Engineer: The target is bacterial thioredoxin-2: MMKENNSCAQVNSEQELVSALKENNKVIALFYASWCPFCSRFLPVFKKQAESREGRFLLVRDDEESIGGKYSVQVFPTVLFFENVVVAKRLDGKAGSGIQEKQLVEFINSCSLI

The starting binder is a nanobody, numbered sequentially along its chain: QVQLVESGGGLVQPGGSLRLSCAASGFLLSDYYNYWVRQAPGKGPEWLSHMSKDGSRTKYTDSVKGRFTISRDNAKNTLYLQMNSLKPDDTAVYYCVAFGGGEGGLEYWGQGTQVTVSS

The two are predicted to dock like this:
């Protein structure tokens, strides 16, 4: 088997985020921080859902908490569904517990990715 | 080889103060995010406070903000939690946690130290 590449793109600034959102009209973005243990546990779960869906899933690393505020992100992890650069749906994490895989799958199913 | 050892817990009256210590060996605390976590009987863990690797950022949960202070002495490789204005609701086992960060970052936990706030 070929070595798995990181198939989920990552952005580290608002400028990079906006550029990525302009390239695809429907994007599911994970806002996370490297210092967040709940994010650490959730990242592989999110990336699994991104497999075979290139361009639809995006990682937003927000260690300085300088990006998410524009989109009312107050807790990590948080998943936003963007349609034409605008937040259309959101799945906010819960402090102390994060986001579970079932919640993510149900959220993705509620999004009109096609 | 990696170890975190908490100390400084005990019995204290409401309104009292305690200072918890967490000595690290086998690694530098400044290479990790450092957390204090407590667990009261019958409750899930509450992640109270953390410090960034370089010590420049600290965060606190609302329940302890203004009463508890996280600090670190890098020369002693020791993390501290100064706890003031203690309340019975602060009764718990307190754990020191070092977290490597990012996806798959390792979590190292101490054994915990008991704090009991009771008259």
């Amino acid at each position: 088997m070929m070595k798995e590449n990181n198939s989920c793109a990552q952005v580290n600034s608002e400028q990079e985020l906006v550029s990525a959102l302009k390239e695809n009209n429907k994007v599911i973005a994970l806002f996370y921080a490297s210092w967040c243990p709940f994010c650490s546990r959730f990242l592989p779960v999110f990336k699994k859902q991104a497999e075979s869906r290139e361009g639809r899933f995006l990682l937003v690393r927000d260690d300085e908490e300088s990006i998410g505020g524009k989109y009312s992100v107050q807790v990590f992890p948080t998943v936003l569904f963007f349609e034409n650069v605008v937040v259309a749906k959101r799945l906010d994490g819960k402090a102390g517990s994060g986001i579970q895989e079932k919640q993510l799958v149900e959220f993705i199913n509620s999004c009109s990715l096609i | 080889q990696v170890q975190l050892v908490e100390s400084g817990g005990g019995l204290v009256q409401p309104g009292g103060s305690l200072r918890l210590s967490c000595a690290a060996s086998g690694f530098l605390l400044s290479d990790y995010y450092n957390y204090w976590v407590r667990q009261a009987p019958g409750k899930g863990p509450e992640w109270l406070s953390h410090m960034s690797k370089d010590g420049s950022r600290t965060k606190y949960t609302d329940s302890v903000k203004g009463r508890f202070t996280i600090s670190r002495d890098n020369a002693k490789n020791t993390l501290y939690l100064q706890m003031n204005s203690l309340k019975p609701d602060d009764t718990a086992v307190y754990y020191c946690v070092a977290f490597g960060g990012g996806e798959g970052g390792l979590e190292y936990w101490g054994q915990g130290t008991q704090v009991t706030v009771s008259s």

Analyst: Both the structures and the binding outcomes come from computed models of the complex, not from measurements.

Engineer: Round one makes Y33W in CDR1 and G105D in CDR3. What happens?

Analyst: The binder's Tyr33 hydrogen-bonds to the target's Ser34 and rests against its Trp35, while the Gly105 backbone hydrogen-bonds to target Ser40. Predicted binding is greatly reduced relative to the starting design, our reference. No reliable pose emerges, so lost bonds or crowding are only guesses.

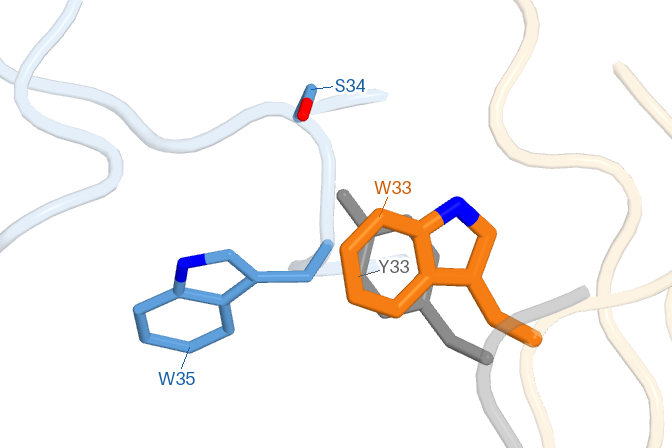
Y33W beside target Ser34 and Trp35, with the old side chain gray, the new one orange and target residues blue. In every panel, a dashed line is a polar contact in that particular model; a bond that most other predictions lack is treated as absent in the text.

Engineer: What about R57S in CDR2 with E107Y in CDR3?

Analyst: Arg57 forms a salt bridge with target Glu65 and a hydrogen bond to the Asp63 backbone. Glu107 pairs with target Arg41. The variant is predicted to bind far worse, and its placement is uncertain. Both mutations remove a charge that complements the target, and either could be responsible.

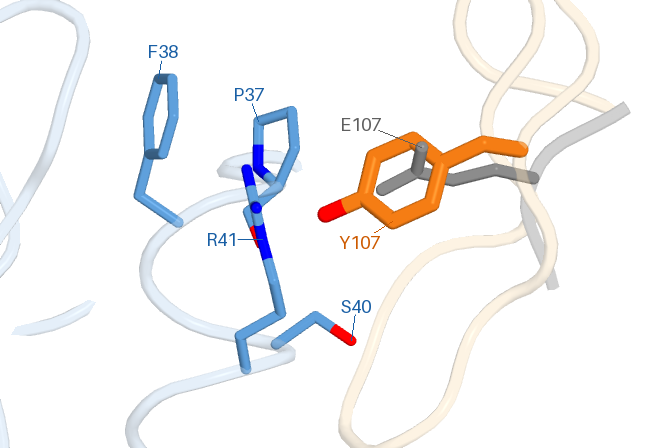
E107Y with target Pro37, Phe38, Ser40 and Arg41.

Engineer: And Y35I in CDR1 with G101T in CDR3?

Analyst: The binder's Tyr35 hydrogen-bonds to the backbone of target Trp35 and lies against Pro37. Gly101 only grazes target Ser34. Predicted binding falls sharply, with no dependable pose. Isoleucine lacks both the ring and the hydrogen-bond donor, a plausible cost, though Thr101 may contribute.

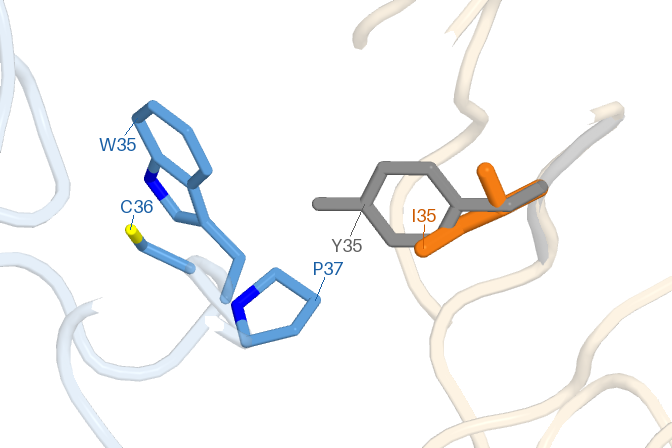
Y35I laid onto the reference pose, with target Trp35, Cys36 and Pro37.

Engineer: Round four combines H50V, E103I and E107S.

Analyst: His50, in CDR2, leans on target Trp35. Glu103, in CDR3, lies along the target's Leu43, Pro44 and Lys47 and pairs with that lysine's charge, while Glu107 pairs with Arg41. This combination is predicted to bind much worse and finds no convincing position. It gives up a ring and the charges facing both basic residues, and I cannot separate those losses.

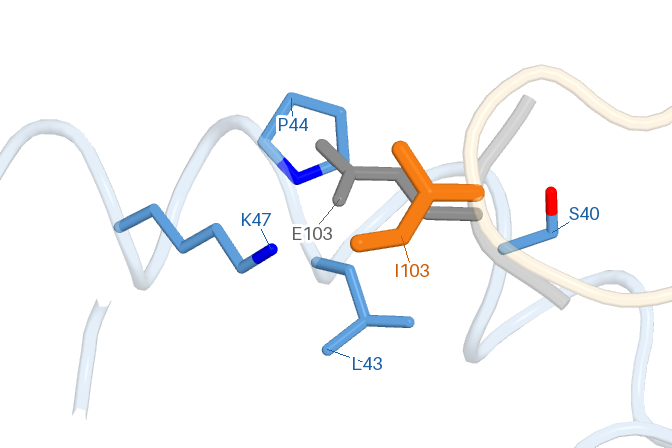
E103I with target Ser40, Leu43, Pro44 and Lys47.

Engineer: How does G102R do alone?

Analyst: Gly102, in CDR3, uses its backbone to hydrogen-bond with the target's Ser34 backbone and with Ser40. Predicted binding is severely reduced. There is no trustworthy pose, but a backbone held so close to the target probably leaves too little room for a long, charged side chain.

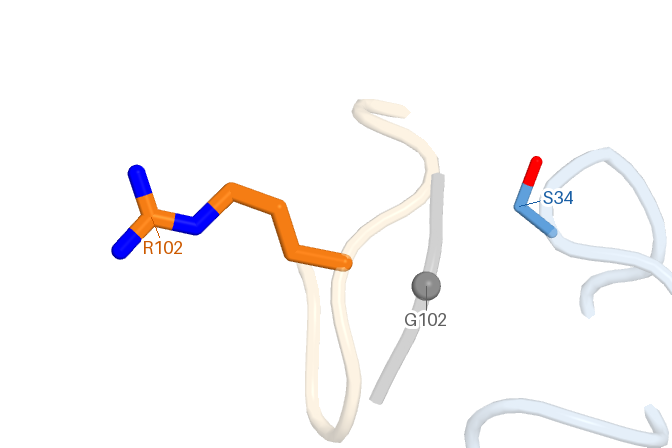
G102R beside target Ser34.

Engineer: Next come R57I, F99V and G101M.

Analyst: Phe99, in CDR3, covers the target's Trp35, Cys36, Pro37 and Ser40. Arg57 reaches Asp63 and Glu65, and Gly101 brushes Ser34. The variant is predicted to bind far worse, without a settled pose. Valine probably covers less of that largely nonpolar patch, but the lost arginine and added methionine are suspects too.

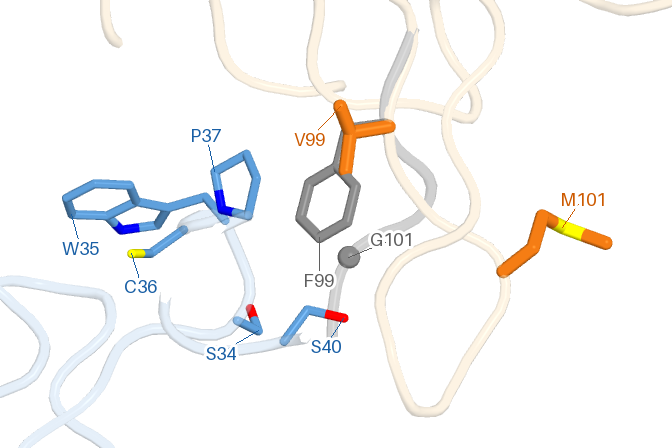
F99V and G101M laid onto the reference pose, with target Ser34, Trp35, Cys36, Pro37 and Ser40.

Engineer: What do K59R and F99W do?

Analyst: Lys59, in CDR2, makes a salt bridge with target Glu65, and Phe99 sits on the patch around target Pro37. Predicted binding drops steeply, and the complex is poorly defined. Charge and aromatic character survive, so the larger size or different shape of either replacement may be the problem.

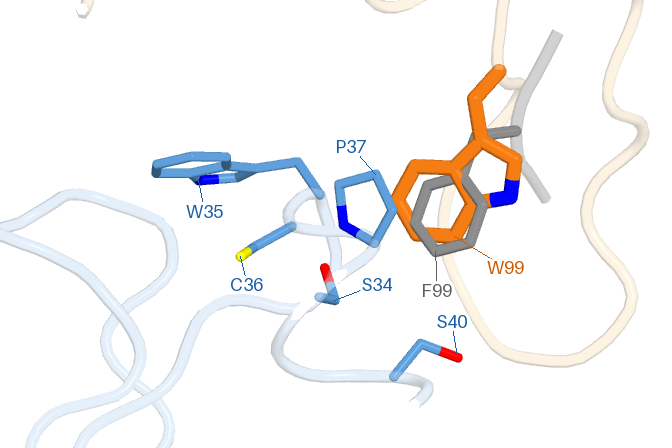
F99W with target Ser34, Trp35, Cys36, Pro37 and Ser40.

Engineer: Round eight is G100T.

Analyst: Gly100, in CDR3, has no consistent contact with the target. Predicted binding is improved, and this becomes the reference. Thr100 makes no lasting contact either, but the binder's Gly104 gains a backbone-to-backbone hydrogen bond with target Ser40. Threonine is less flexible than glycine, so it may help by steadying the loop.

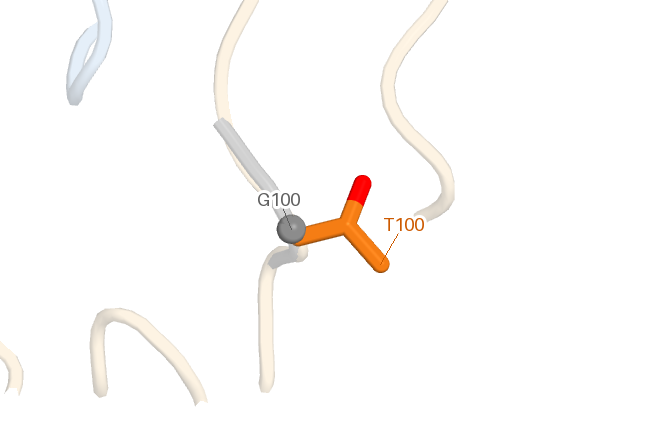
G100T, with no target residue close enough to be drawn.

Engineer: Keeping Thr100, what about Y35F and F99I?

Analyst: The binder's Tyr35 bonds to the backbone of target Trp35 and touches Pro37, and Phe99 covers that same stretch. The pair is predicted to bind much worse, with no credible pose. Phenylalanine at 35 keeps the ring but loses the hydroxyl, while isoleucine at 99 loses the flat aromatic face. Either could matter.

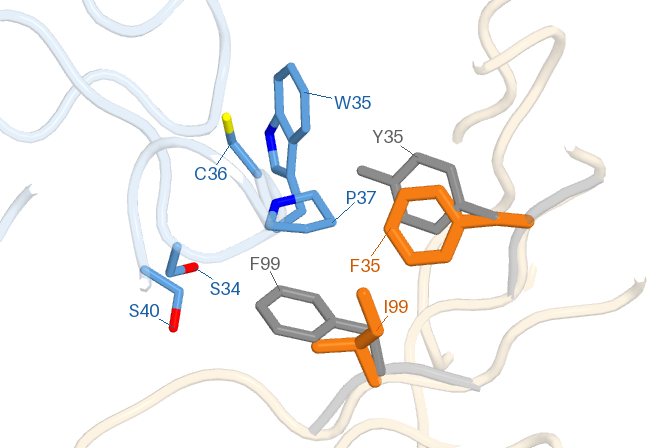
Y35F and F99I laid onto the reference pose, with target Ser34, Trp35, Cys36, Pro37 and Ser40.

Engineer: And Y35W with G102A?

Analyst: Tyr35 again supplies the bond to the target's Trp35 backbone and the Pro37 contact, while the Gly102 backbone bonds to target Ser34 and Ser40. This design is predicted to bind better and takes over as the reference.

The binder's new Trp35 keeps both interactions and also rests against the target's Trp35. Ala102 retains the Ser34 backbone bond, loses the one to Ser40, and nestles against target Tyr32, Ser34, Cys39 and Ser40. Its methyl group seems to fit where arginine probably could not. The binder's Glu103 also shifts, giving up its packing against Leu43, Pro44 and Lys47 for hydrogen bonds to target Tyr32 and Ser34 and a salt bridge with Arg61. Neither mutation can take sole credit.

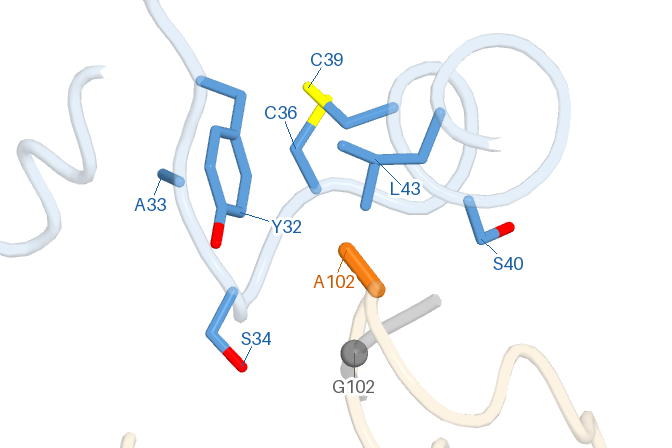
G102A with target residues including Tyr32, Ser34, Cys39 and Ser40.

Engineer: From there, what does G105L do?

Analyst: Gly105 now only skims target Ser40. Predicted binding is greatly reduced. Leucine also makes only glancing contact, and the binder's Arg57 actually gains a salt bridge with target Glu64, so the contacts do not explain the loss. The loop may need glycine's backbone freedom here.

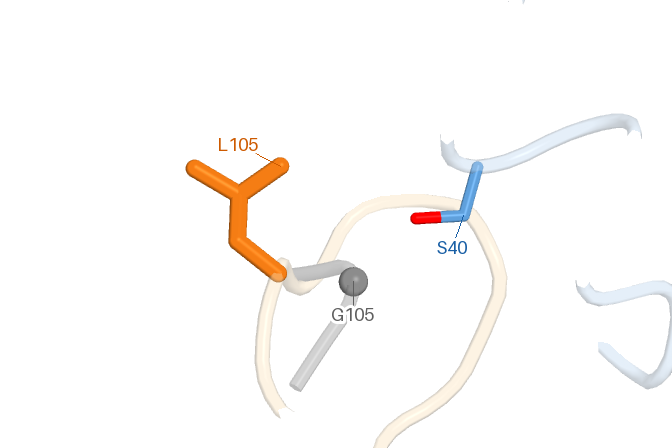
G105L beside target Ser40.

Engineer: Round twelve makes G101S, G104T and L106I, all in CDR3.

Analyst: Gly101 grazes target Ser34, and neither Gly104 nor Leu106 holds a regular contact in this reference. Predicted binding is improved, so all three carry forward. Ser101 lightly touches Ser34 and Ser40, Thr104 and Ile106 still make no stable contact, and the binder's Glu103 now also lies against target Tyr32. A better-shaped loop is a plausible reason, though the individual contributions are unknown.

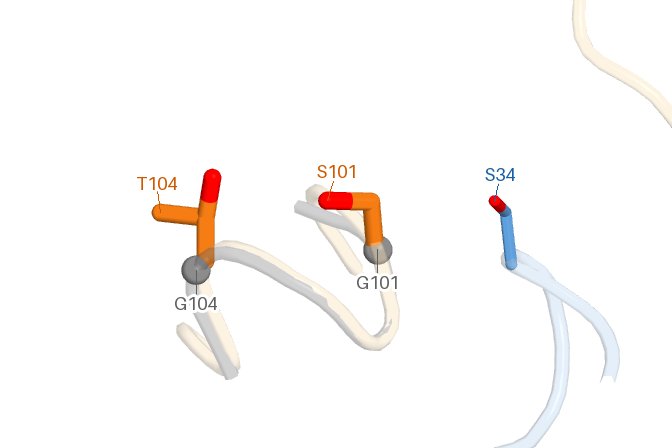
G101S and G104T with target Ser34.

Engineer: What about R57Y, F99D and E107D?

Analyst: Arg57 now lies against target Glu64 and bonds to its backbone. Phe99 still covers the Trp35 to Pro37 stretch and Ser40, and Glu107 pairs with Arg41. The variant is predicted to bind far worse and cannot be placed reliably. Aspartate at 99 would put charge on a largely nonpolar surface, although a shorter reach at 107 or the missing arginine could also hurt.

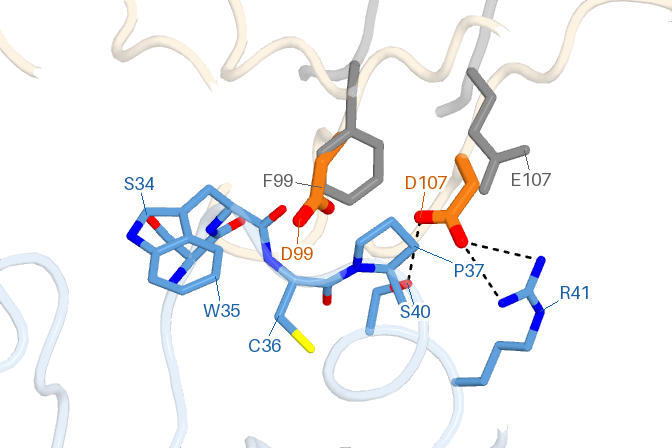
F99D and E107D with target residues including Trp35, Pro37, Ser40 and Arg41.

Engineer: How does G105D fare by itself on this reference?

Analyst: Gly105 has just its faint contact with target Ser40. Predicted binding is reduced. Asp105 hydrogen-bonds to Ser40 and sits against it, but the binder's Ala102 loses contact with target Tyr32. As with leucine, a side chain here may disturb the loop, at a cost the new bond does not repay.

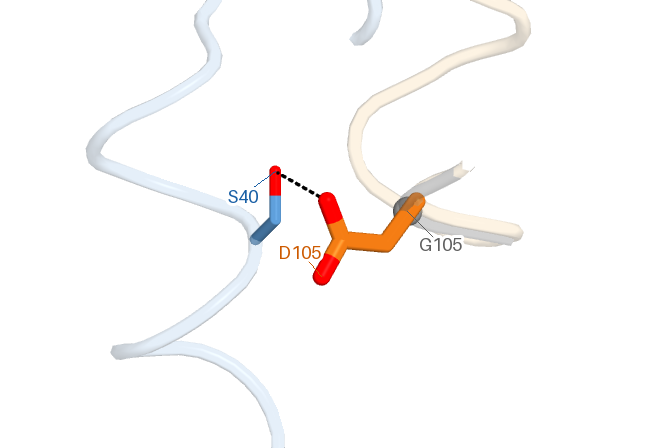
G105D beside target Ser40.

Engineer: And E103Q?

Analyst: Glu103 hydrogen-bonds to the target's Tyr32 and Ser34 and rests against Tyr32. With glutamine, the design is predicted to bind worse. The hydrogen bonds remain, but the packing against Tyr32 goes. Negative charge may also help near target Arg61, although that salt bridge is not a steady feature of this reference.

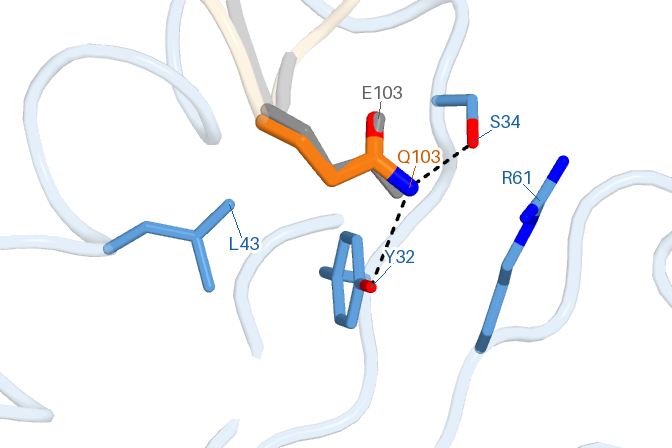
E103Q with target Tyr32, Ser34, Leu43 and Arg61.

Engineer: Round sixteen pairs R57K with F99L.

Analyst: Arg57 contacts target Glu64 and its backbone, and Phe99 spans Trp35, Cys36, Pro37 and Ser40. Predicted binding is reduced. Lys57 forms a salt bridge with Glu64 in place of the backbone bond, while Leu99 reaches only Trp35. The binder's Glu103 gains packing against target Ser34, but Lys59 loses touch with target Trp35, and Ala102 with Tyr32. Thinner coverage of the patch is a likely cause, though Lys57 may share the blame.

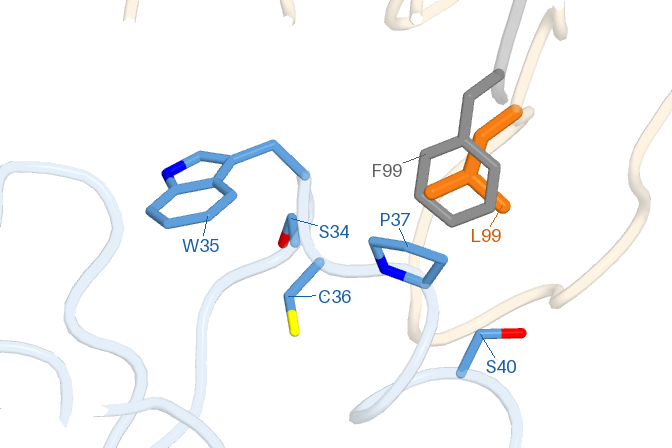
F99L with target Ser34, Trp35, Cys36, Pro37 and Ser40.

Engineer: What happens with S101F and E107Q?

Analyst: Ser101 brushes target Ser34 and Ser40, and Glu107 holds its salt bridge with Arg41. Predicted binding is much weaker, with no clear pose. Glutamine removes the charge pairing, and phenylalanine may crowd the loop.

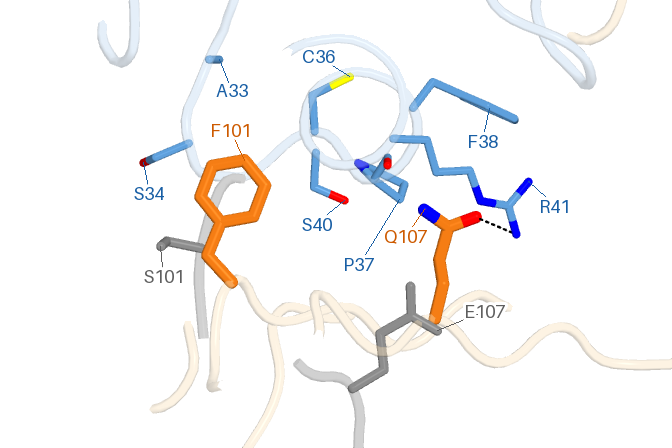
S101F and E107Q with target residues including Ser34, Pro37, Ser40 and Arg41.

Engineer: Which design is best overall?

Analyst: The one from round twelve, carrying Y35W, G100T, G101S, G102A, G104T and L106I. It has a confidently modeled interface and is predicted to bind far better than the start. Its sequence is: QVQLVESGGGLVQPGGSLRLSCAASGFLLSDYYNWWVRQAPGKGPEWLSHMSKDGSRTKYTDSVKGRFTISRDNAKNTLYLQMNSLKPDDTAVYYCVAFTSAETGIEYWGQGTQVTVSS

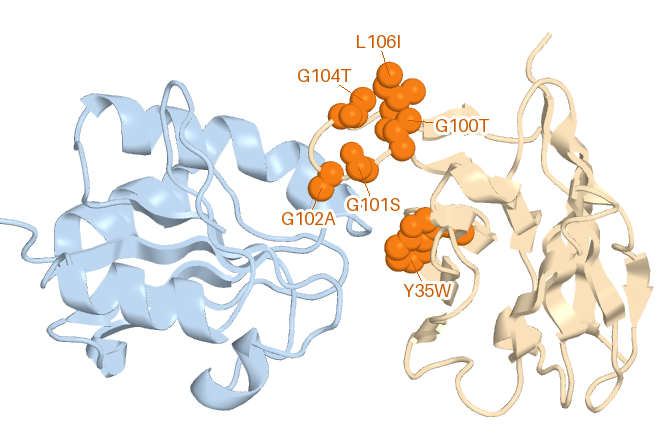
The final complex, with the target pale blue, the binder pale orange and side chains that differ from the start as orange spheres.

Engineer: So what does this target want from a binder?

Analyst: The predictions favor aromatic cover for the target's Trp35, Cys36, Pro37 and Phe38, supplied by the binder's Tyr33, Trp35, His50, Phe99 and framework Trp47. Position 35 appears to suit a ring that also donates a hydrogen bond. Every variant replacing Phe99 fares worse, though each carries other mutations.

Around that core, they favor positive Arg57 and Lys59 facing target Glu64 and Glu65, and negative Glu107 facing Arg41, again judging from combined mutations. Glu103 is preferred over glutamine beside target Tyr32 and Ser34.

In CDR3, they favor a small residue such as alanine at 102, its backbone bonded to target Ser34, and threonine at 100, which seems to support the loop. Serine at 101, threonine at 104 and isoleucine at 106 help as a set. They argue against a long, charged side chain at 102, replacing Gly105 even to gain a hydrogen bond, and stripping away the aromatic cover or the complementary charges.